Designing a minibinder against a DUF952 protein

The target, a DUF952 domain-containing protein from Streptacidiphilus: MLFHLTPLDAWLEHPDRPYTTSSLALEGFIHCSADEERALAVANARYASARGPLMVLLIDENRLDAPVRWDEAADGVLYPHVYGPVNRSAVAGMLEAERDSSGRWAHLAVWS

The starting binder, 80 residues long: SAKAEEAARKLRKHEKIQGHAKAFLEVRRDPDATVTEYDITLKSFRYDFKQLAMELLGVSEEEAEEAFQEFLRRLKEENR

Predicted complex (target, then binder):
């Protein structure tokens, strides 16, 4: 299961097409995380000031059309990267990130 | 209500609503679609429809929900 941070607006932008990101166009892949802890770290590193709902796509590798590679980041940790668009049928869940009282992204909740 | 019916009619031509309707019908017709894919597609459609109804047409959240349910009902009937 891969975790991918997205603003809800980005998910909704082209509902009848595979999901894409600017990173796919600029870097050649979509950034993912291996678990909730790393996903929340990304949320706080990259989306601390985000307005509107922040979502996590749960991506099932077995249903994903695009290839996945585990690439080494600057911190020496391997992160999963999706080398192509995410077919919507590969999304096995959607969670909403929630802020704690200090304003940090602290929890992932079922999208309701 | 009359506001909900008007909202459903006006949004029928909106590009994002047409995209959501297409995605919904594709999932509904797909024998391999999971319950989760159907649920996420429907929630996405409902959320965006209601946001557009409230933002563009000034209807209440309740009226937006009513408009969505009427739109969805008719969409299913027209694509049986």
């Amino acid at each position: 299961m891969l975790f991918h941070l997205t603003p809800l607006d980005a998910w909704l932008e082209h509902p009848d097409r595979p999901y894409t990101t600017s990173s796919l166009a600029l870097e050649g892949f979509i950034h993912c995380s291996a678990d909730e802890e790393r996903a929340l770290a990304v949320a706080n590193a990259r989306y601390a000031s985000a307005r509107g709902p922040l979502m996590v796509l749960l991506i099932d590798e077995n249903r994903l059309d695009a290839p996945v590679r585990w690439d080494e980041a600057a911190d020496g940790v391997l992160y999963p990267h999706v080398y192509g668009p995410v077919n919507r049928s590969a999304v096995a869940g959607m969670l909403e990130a929630e802020r704690d009282s200090s304003g940090r992204w602290a929890h992932l909740a079922v999208w309701s | 209500s009359a506001k909900a019916e008007e909202a459903a009619r006006k949004l029928r031509k909106h590009e994002k609503i047409q995209g959501h309707a297409k995605a919904f019908l594709e999932v509904r017709r797909d024998p391999d679609a999971t319950v989760t894919e159907y649920d996420i597609t429907l929630k996405s459609f409902r959320y965006d429809f209601k946001q557009l109804a409230m933002e563009l047409l000034g209807v209440s959240e309740e009226e937006a929900e009513e408009a969505f349910q009427e739109f969805l009902r008719r969409l299913k009937e027209e694509n049986r």

The site includes a target helix carrying L8, W11 and L12, the following loop with P15 and D16, and neighbouring R63, S89 to M94 and W111. Binder helix 2 meets the loop, while helix 3 lies across the other residues. Below, target residues are labelled as such, and all others are the binder's. Structures and binding effects alike are predictions and may be mistaken.

1. With G19->A + V59->A applied, binding is predicted to be greatly reduced. No reliable pose emerges. G19 in helix 2 only grazes target P15 and D16, and V59, in a loop, has no lasting target contact. The contacts do not explain the loss, and the starting design remains the running best.

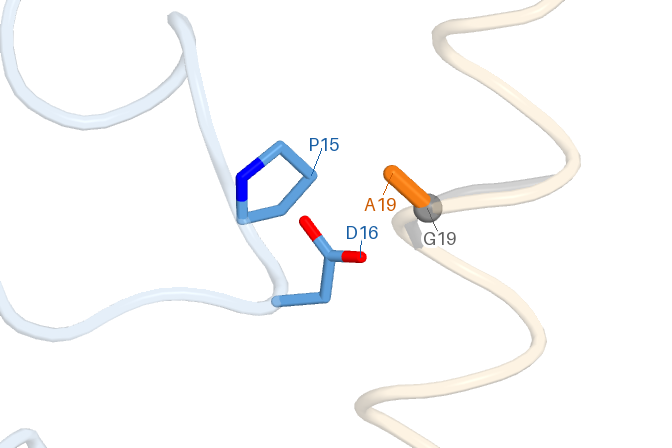
G19->A on the earlier pose, by target P15 and D16, with the old side chain gray, the new one orange and target residues blue. Each close-up shows one of several predicted models, with close polar atoms joined by dashes; the text follows the consensus of the predictions, so the two can differ.

2. Against the running best, E37->Q + S44->M + Q51->K is predicted to be far worse. In helix 3, Q37 still rests on target S89, and K51 gains a salt bridge to target D9. M44 trades serine's hydrogen bond to target W11 for packing against target L8, W11, L12, M94 and W111, while I40 loses touch with target W11. Methionine may crowd a spot suited to a small polar group.

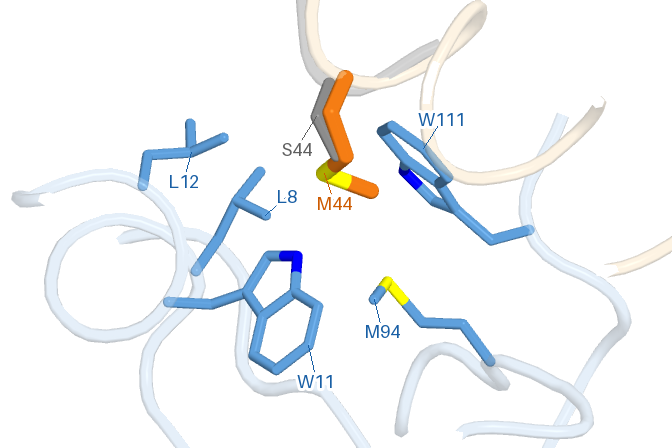
S44->M among target L8, W11, L12, M94 and W111.

3. Consider K16->E + K43->E + D48->E, which is expected to weaken binding sharply. The candidate has no dependable pose. In the running best, K43 packs against target W111 and hydrogen-bonds to its backbone, which glutamate's side chain cannot do as a donor. Reversing the charge of K16 near target E13 may also hurt, while the swap at 48 lengthens an acid beside target L12.

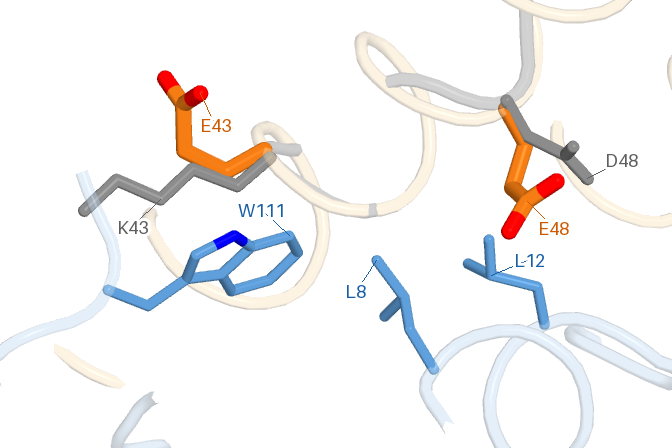
K43->E and D48->E on the earlier pose, with target L8, L12 and W111.

4. For the K22->D + A23->V + T36->I variant, the modelled interface binds far worse. Its placement is uncertain. K22 normally forms a salt bridge with target D16, so aspartate would put two acids together. The other swaps add bulk where A23 meets target D16 and T36 meets target A92.

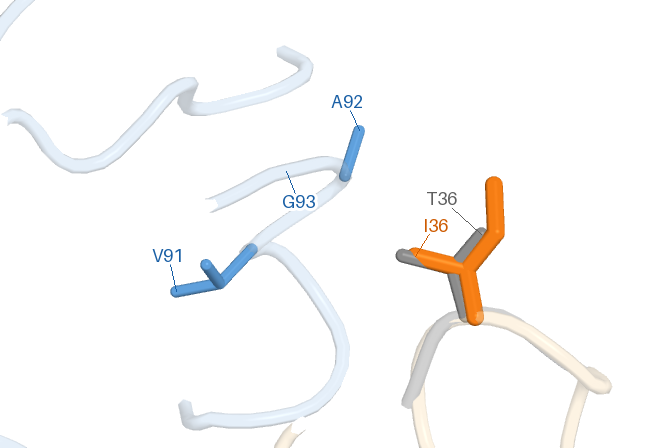
T36->I on the earlier pose, beside target V91, A92 and G93.

5. With G19->H + Y47->L applied, predicted binding falls steeply. No trustworthy complex forms. Histidine puts a ring close to the target loop, and leucine removes the ring that covers target L8 and L12. Either change could be responsible.

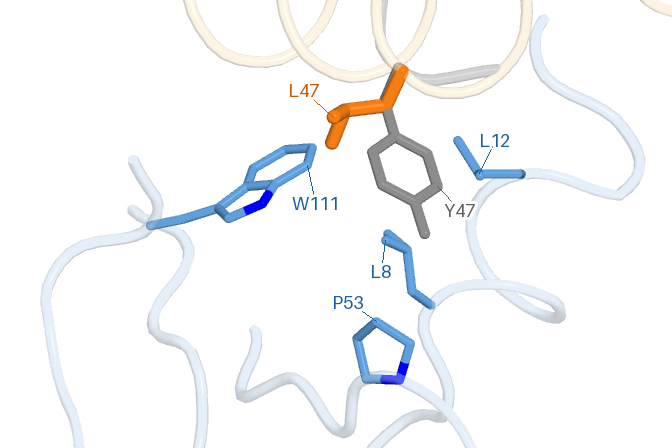
Y47->L on the earlier pose, with target L8, L12, P53 and W111.

6. Compared with the running best, G19->A + H20->Y is computed to be worse. A19 now packs against target P15 and D16. Y20 keeps histidine's contact with target P15 and adds a hydrogen bond to the backbone of target L12. However, K22 and A23 both lose target D16, salt bridge included, which may outweigh the gains.

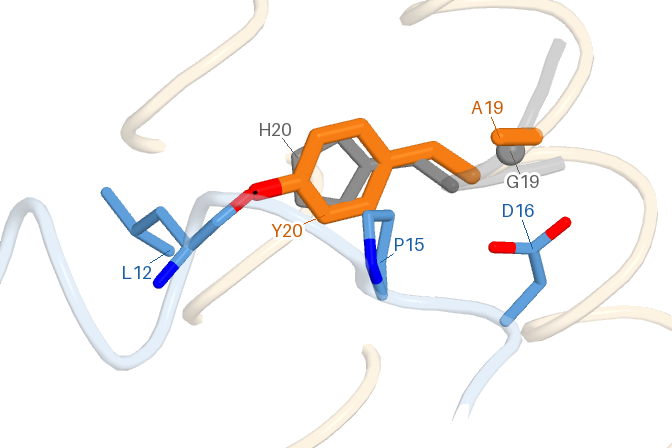
H20->Y and G19->A beside target L12, P15 and D16.

7. Consider G19->M + K22->N + S44->E, which is predicted to worsen binding greatly. The model cannot place the binder with confidence. Neutral asparagine gives up the salt bridge to target D16, methionine adds bulk by target P15, and glutamate brings a charge into the largely nonpolar surroundings of target W11.

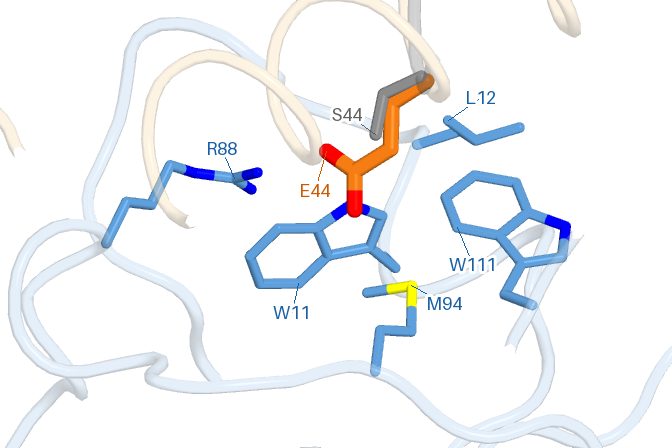
S44->E on the earlier pose, near target W11, L12, M94 and W111.

8. For the K22->R + D48->H variant, the interface is predicted to bind better. R22 preserves the packing and salt bridge with target D16, and H48 lies against target L12 as aspartate did. Elsewhere, K16 gains a salt bridge and a backbone hydrogen bond with target E13. Losing an acid beside a leucine, on a target face rich in acids, plausibly helps, though neither swap is isolated. Both are carried into the new running best.

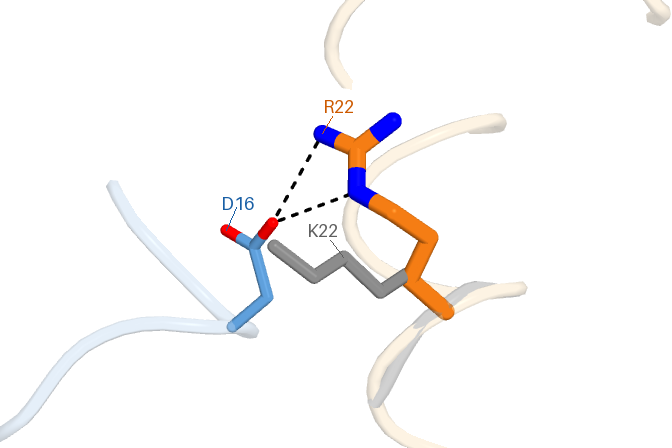
K22->R beside target D16.

9. With K16->S + Y47->A applied, binding is expected to be much reduced. Neither shortened side chain holds a steady contact, so the links to target E13 and the packing on target L8 and L12 disappear. The pose shifts, pulling A23 from target D16 and H48 from target L12. At least one of the longer side chains probably helps seat the binder.

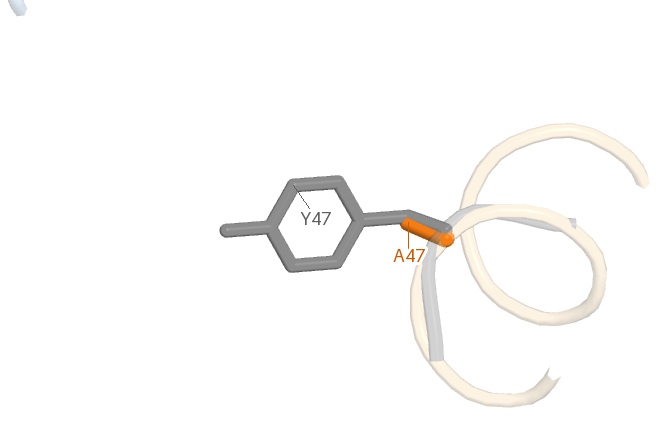
Y47->A, with the old binder laid onto the new pose and no target residue close enough to draw.

10. Against the running best, E37->Q + H48->T is predicted to be about equivalent. Q37 keeps glutamate's contact with target S89, while T48 only brushes target L12. H20 gains packing and a backbone hydrogen bond with target L12, and A23 reaches target P15, but K16 loses its backbone bond to target E13. These changes may roughly cancel, and the swaps are not kept.

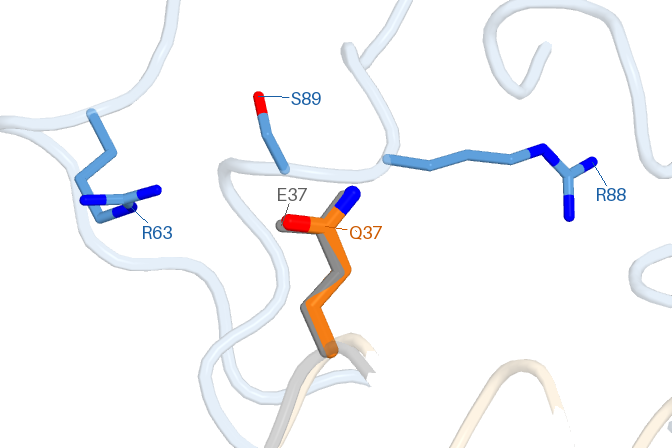
E37->Q near target R63, R88 and S89.

11. Consider E37->D + Y47->F + Q51->E, which is computed to weaken binding severely. No credible pose results. The swaps shorten the side chain at target S89, remove the hydroxyl from the ring over target L8 and L12, and place an acid near target D9. Repulsion there is one possible cause, so this does not prove that the hydroxyl matters.

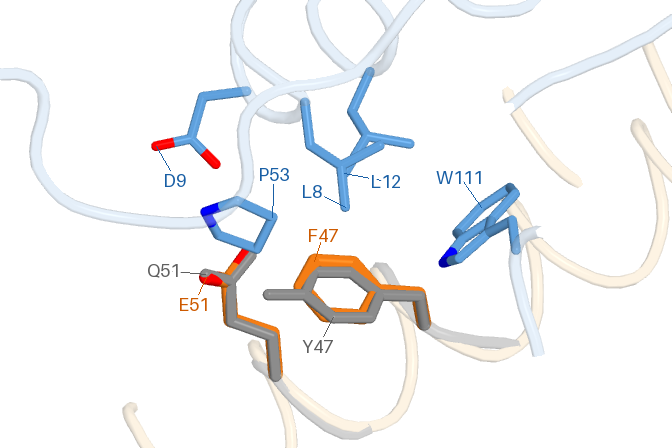
Y47->F and Q51->E on the earlier pose, near target L8, D9 and L12.

12. For the G19->A + E37->N + F45->M variant, the modelled interface binds better. Where glutamate simply packed on target S89, N37 also hydrogen-bonds to target R63 and the backbones of target S89 and V91. A short amide, both donor and acceptor, seems well suited here. The backbone of D32 also bonds to target R63, A19 settles on target P15, and position 45 still has no steady target contact. All three swaps join the running best, with the credit shared. Alanine at 19 can evidently be tolerated, which casts suspicion on its partners in candidates 1 and 6.

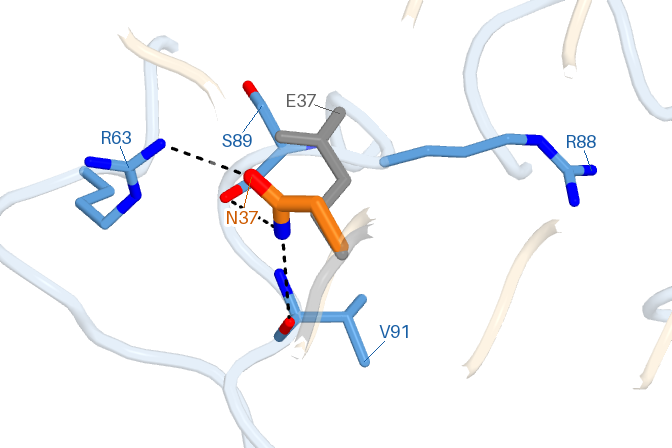
E37->N with target R63, R88, S89 and V91.

13. With R22->Y + A23->F applied, predicted binding is greatly reduced. The binder has no reliable placement. Tyrosine cannot replace arginine's salt bridge to target D16, and phenylalanine puts a large ring where a methyl group met that same residue.

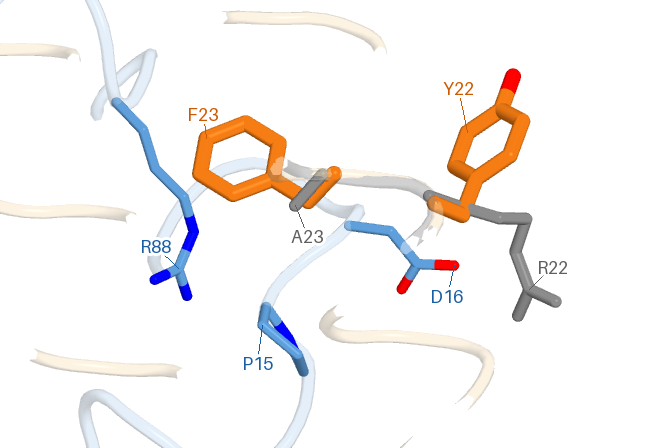
A23->F and R22->Y on the earlier pose, by target P15, D16 and R88.

14. Compared with the running best, N37->Q + S44->A is predicted to be worse. Q37 still touches target S89 but makes none of asparagine's hydrogen bonds, suggesting that the extra methylene misplaces the amide. A44 lacks the hydroxyl that bonded to target W11. D32 also loses target R63 and A23 loses target D16, and new contacts from H20 to target L12 and from Y47 to target P53 apparently do not compensate.

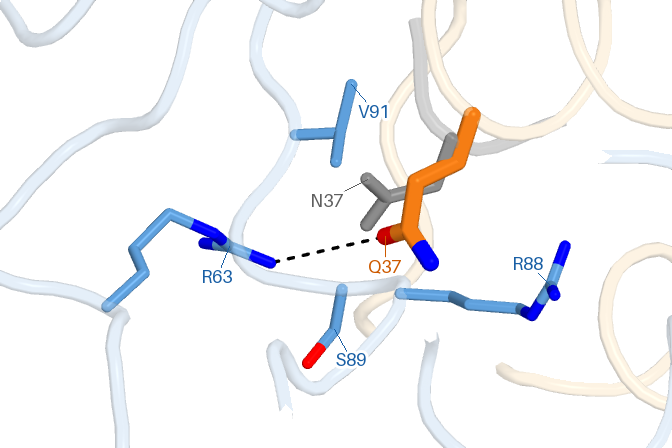
N37->Q with target R63, R88, S89 and V91.

15. Consider H20->D + A23->V + D32->L, which is expected to worsen binding greatly. The pose is left unresolved. Aspartate replaces the ring on target P15 with a charge near the acidic target D16, and valine adds a branch that helices tend to disfavor. D32 meets target R63 through its backbone, so the effect of leucine is harder to read.

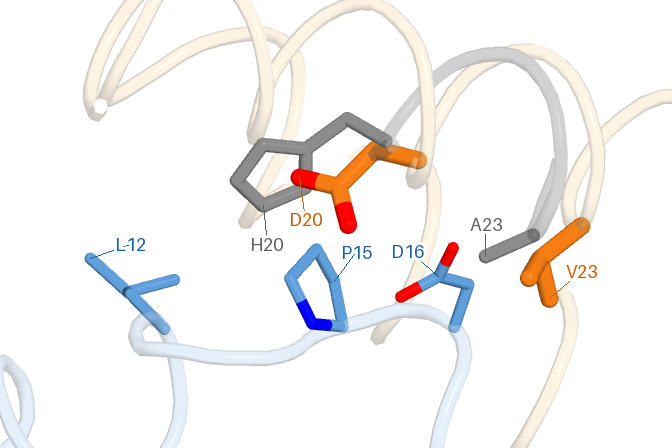
A23->V and H20->D on the earlier pose, by target L12, P15 and D16.

16. For the S44->Y + Y47->I variant, the interface is computed to bind far worse. No convincing complex emerges. A ring probably cannot fit where serine bonds to target W11, and isoleucine may cover target L8 and L12 less well than tyrosine.

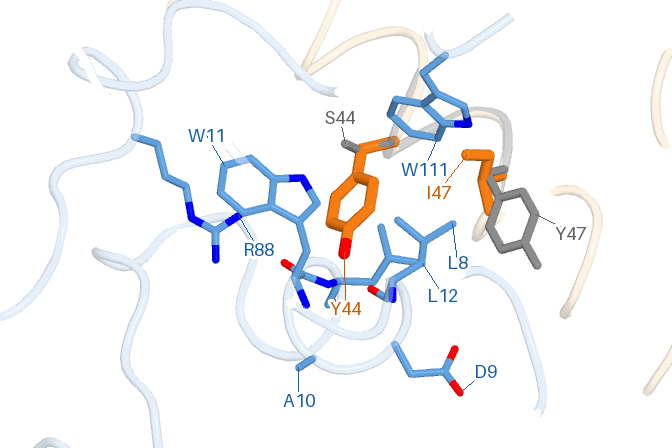
S44->Y and Y47->I on the earlier pose, near target L8, W11, L12 and W111.

17. With T36->D + N37->G + I40->D applied, binding is predicted to drop sharply. The model settles on no firm pose. Glycine removes the amide of N37 and may loosen helix 3. The aspartates put charges where T36 lies on target A92 and I40 lies on target W11, G93 and M94, largely nonpolar surfaces where shedding water would be costly for an acid.

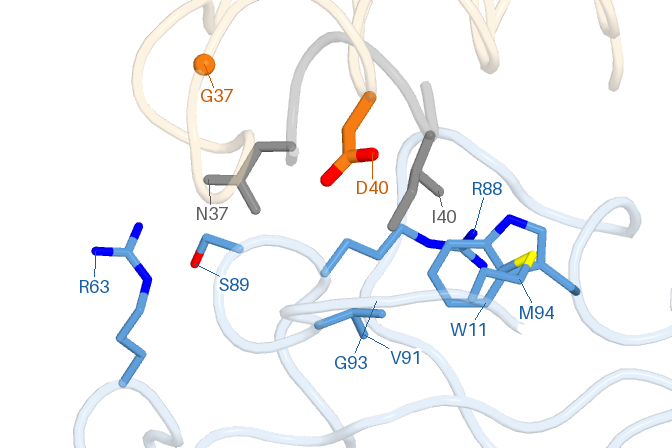
I40->D and N37->G on the earlier pose, with target W11, R63, S89, V91 and M94.

18. Against the running best, A19->N + Y47->W is predicted to be far worse. A dependable pose is lacking. Asparagine replaces the methyl on target P15 with a larger polar group, and tryptophan enlarges the ring on target L8 and L12. Either may be too big for its place.

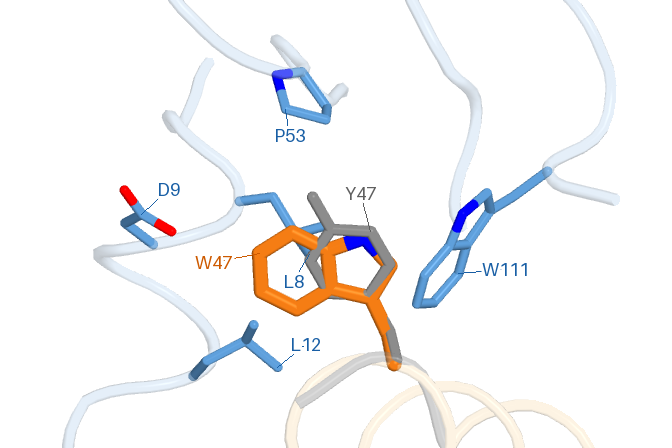
Y47->W on the earlier pose, near target L8, L12, P53 and W111.

19. Consider A23->F + T34->Y + T36->I, which is expected to weaken binding greatly. F23 keeps alanine's contact with target D16 and reaches target R88. Y34, in a loop, only skims target R63, as threonine did, and I36 stays on target A92. N37, although unchanged, loses its hold on target R63 and S89, so the added bulk may disturb that network.

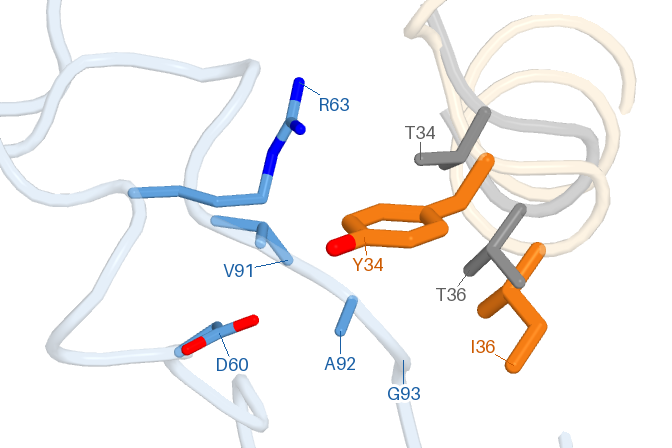
T36->I and T34->Y near target D60, R63, V91, A92 and G93.

The best design overall is candidate 12, which is predicted to bind better than the start and has a confidently modelled interface. It carries G19->A + K22->R + E37->N + F45->M + D48->H.

Its sequence: SAKAEEAARKLRKHEKIQAHARAFLEVRRDPDATVTNYDITLKSMRYHFKQLAMELLGVSEEEAEEAFQEFLRRLKEENR

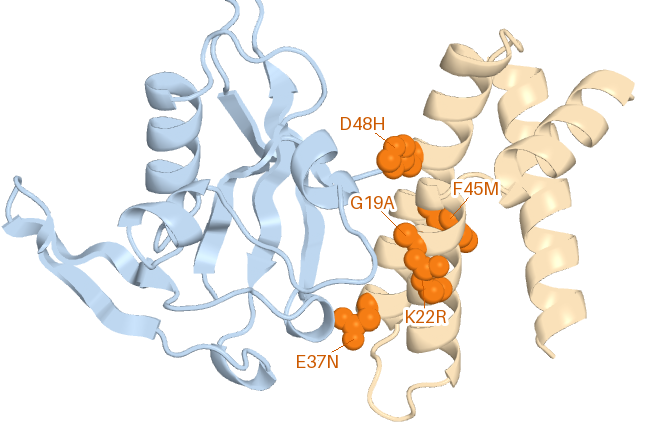
The final complex, with the target pale blue, the binder pale orange and the side chains that differ from the start as orange spheres.

Since swaps always come in groups, the preference at any one position is an inference. On helix 3, the predictions favor asparagine at 37 for hydrogen bonds to target R63, S89 and V91, nonpolar isoleucine at 40 against target W11, G93 and M94, and a small hydroxyl at 44 for target W11. They also favor keeping T36 on target A92, K43 on target W111 and tyrosine at 47 over target L8 and L12. Position 48 appears more flexible, accepting histidine or threonine.

On helix 2, the predictions favor positive side chains at 16 and 22, facing target E13 and D16, with histidine at 20 and small residues at 19 and 23 against the loop. They argue against acids near the target's acids or nonpolar patches, extra bulk at 19, 23 and 44, and new contacts gained at the expense of the salt bridge at 22 or the hydrogen bonds at 37 and 44.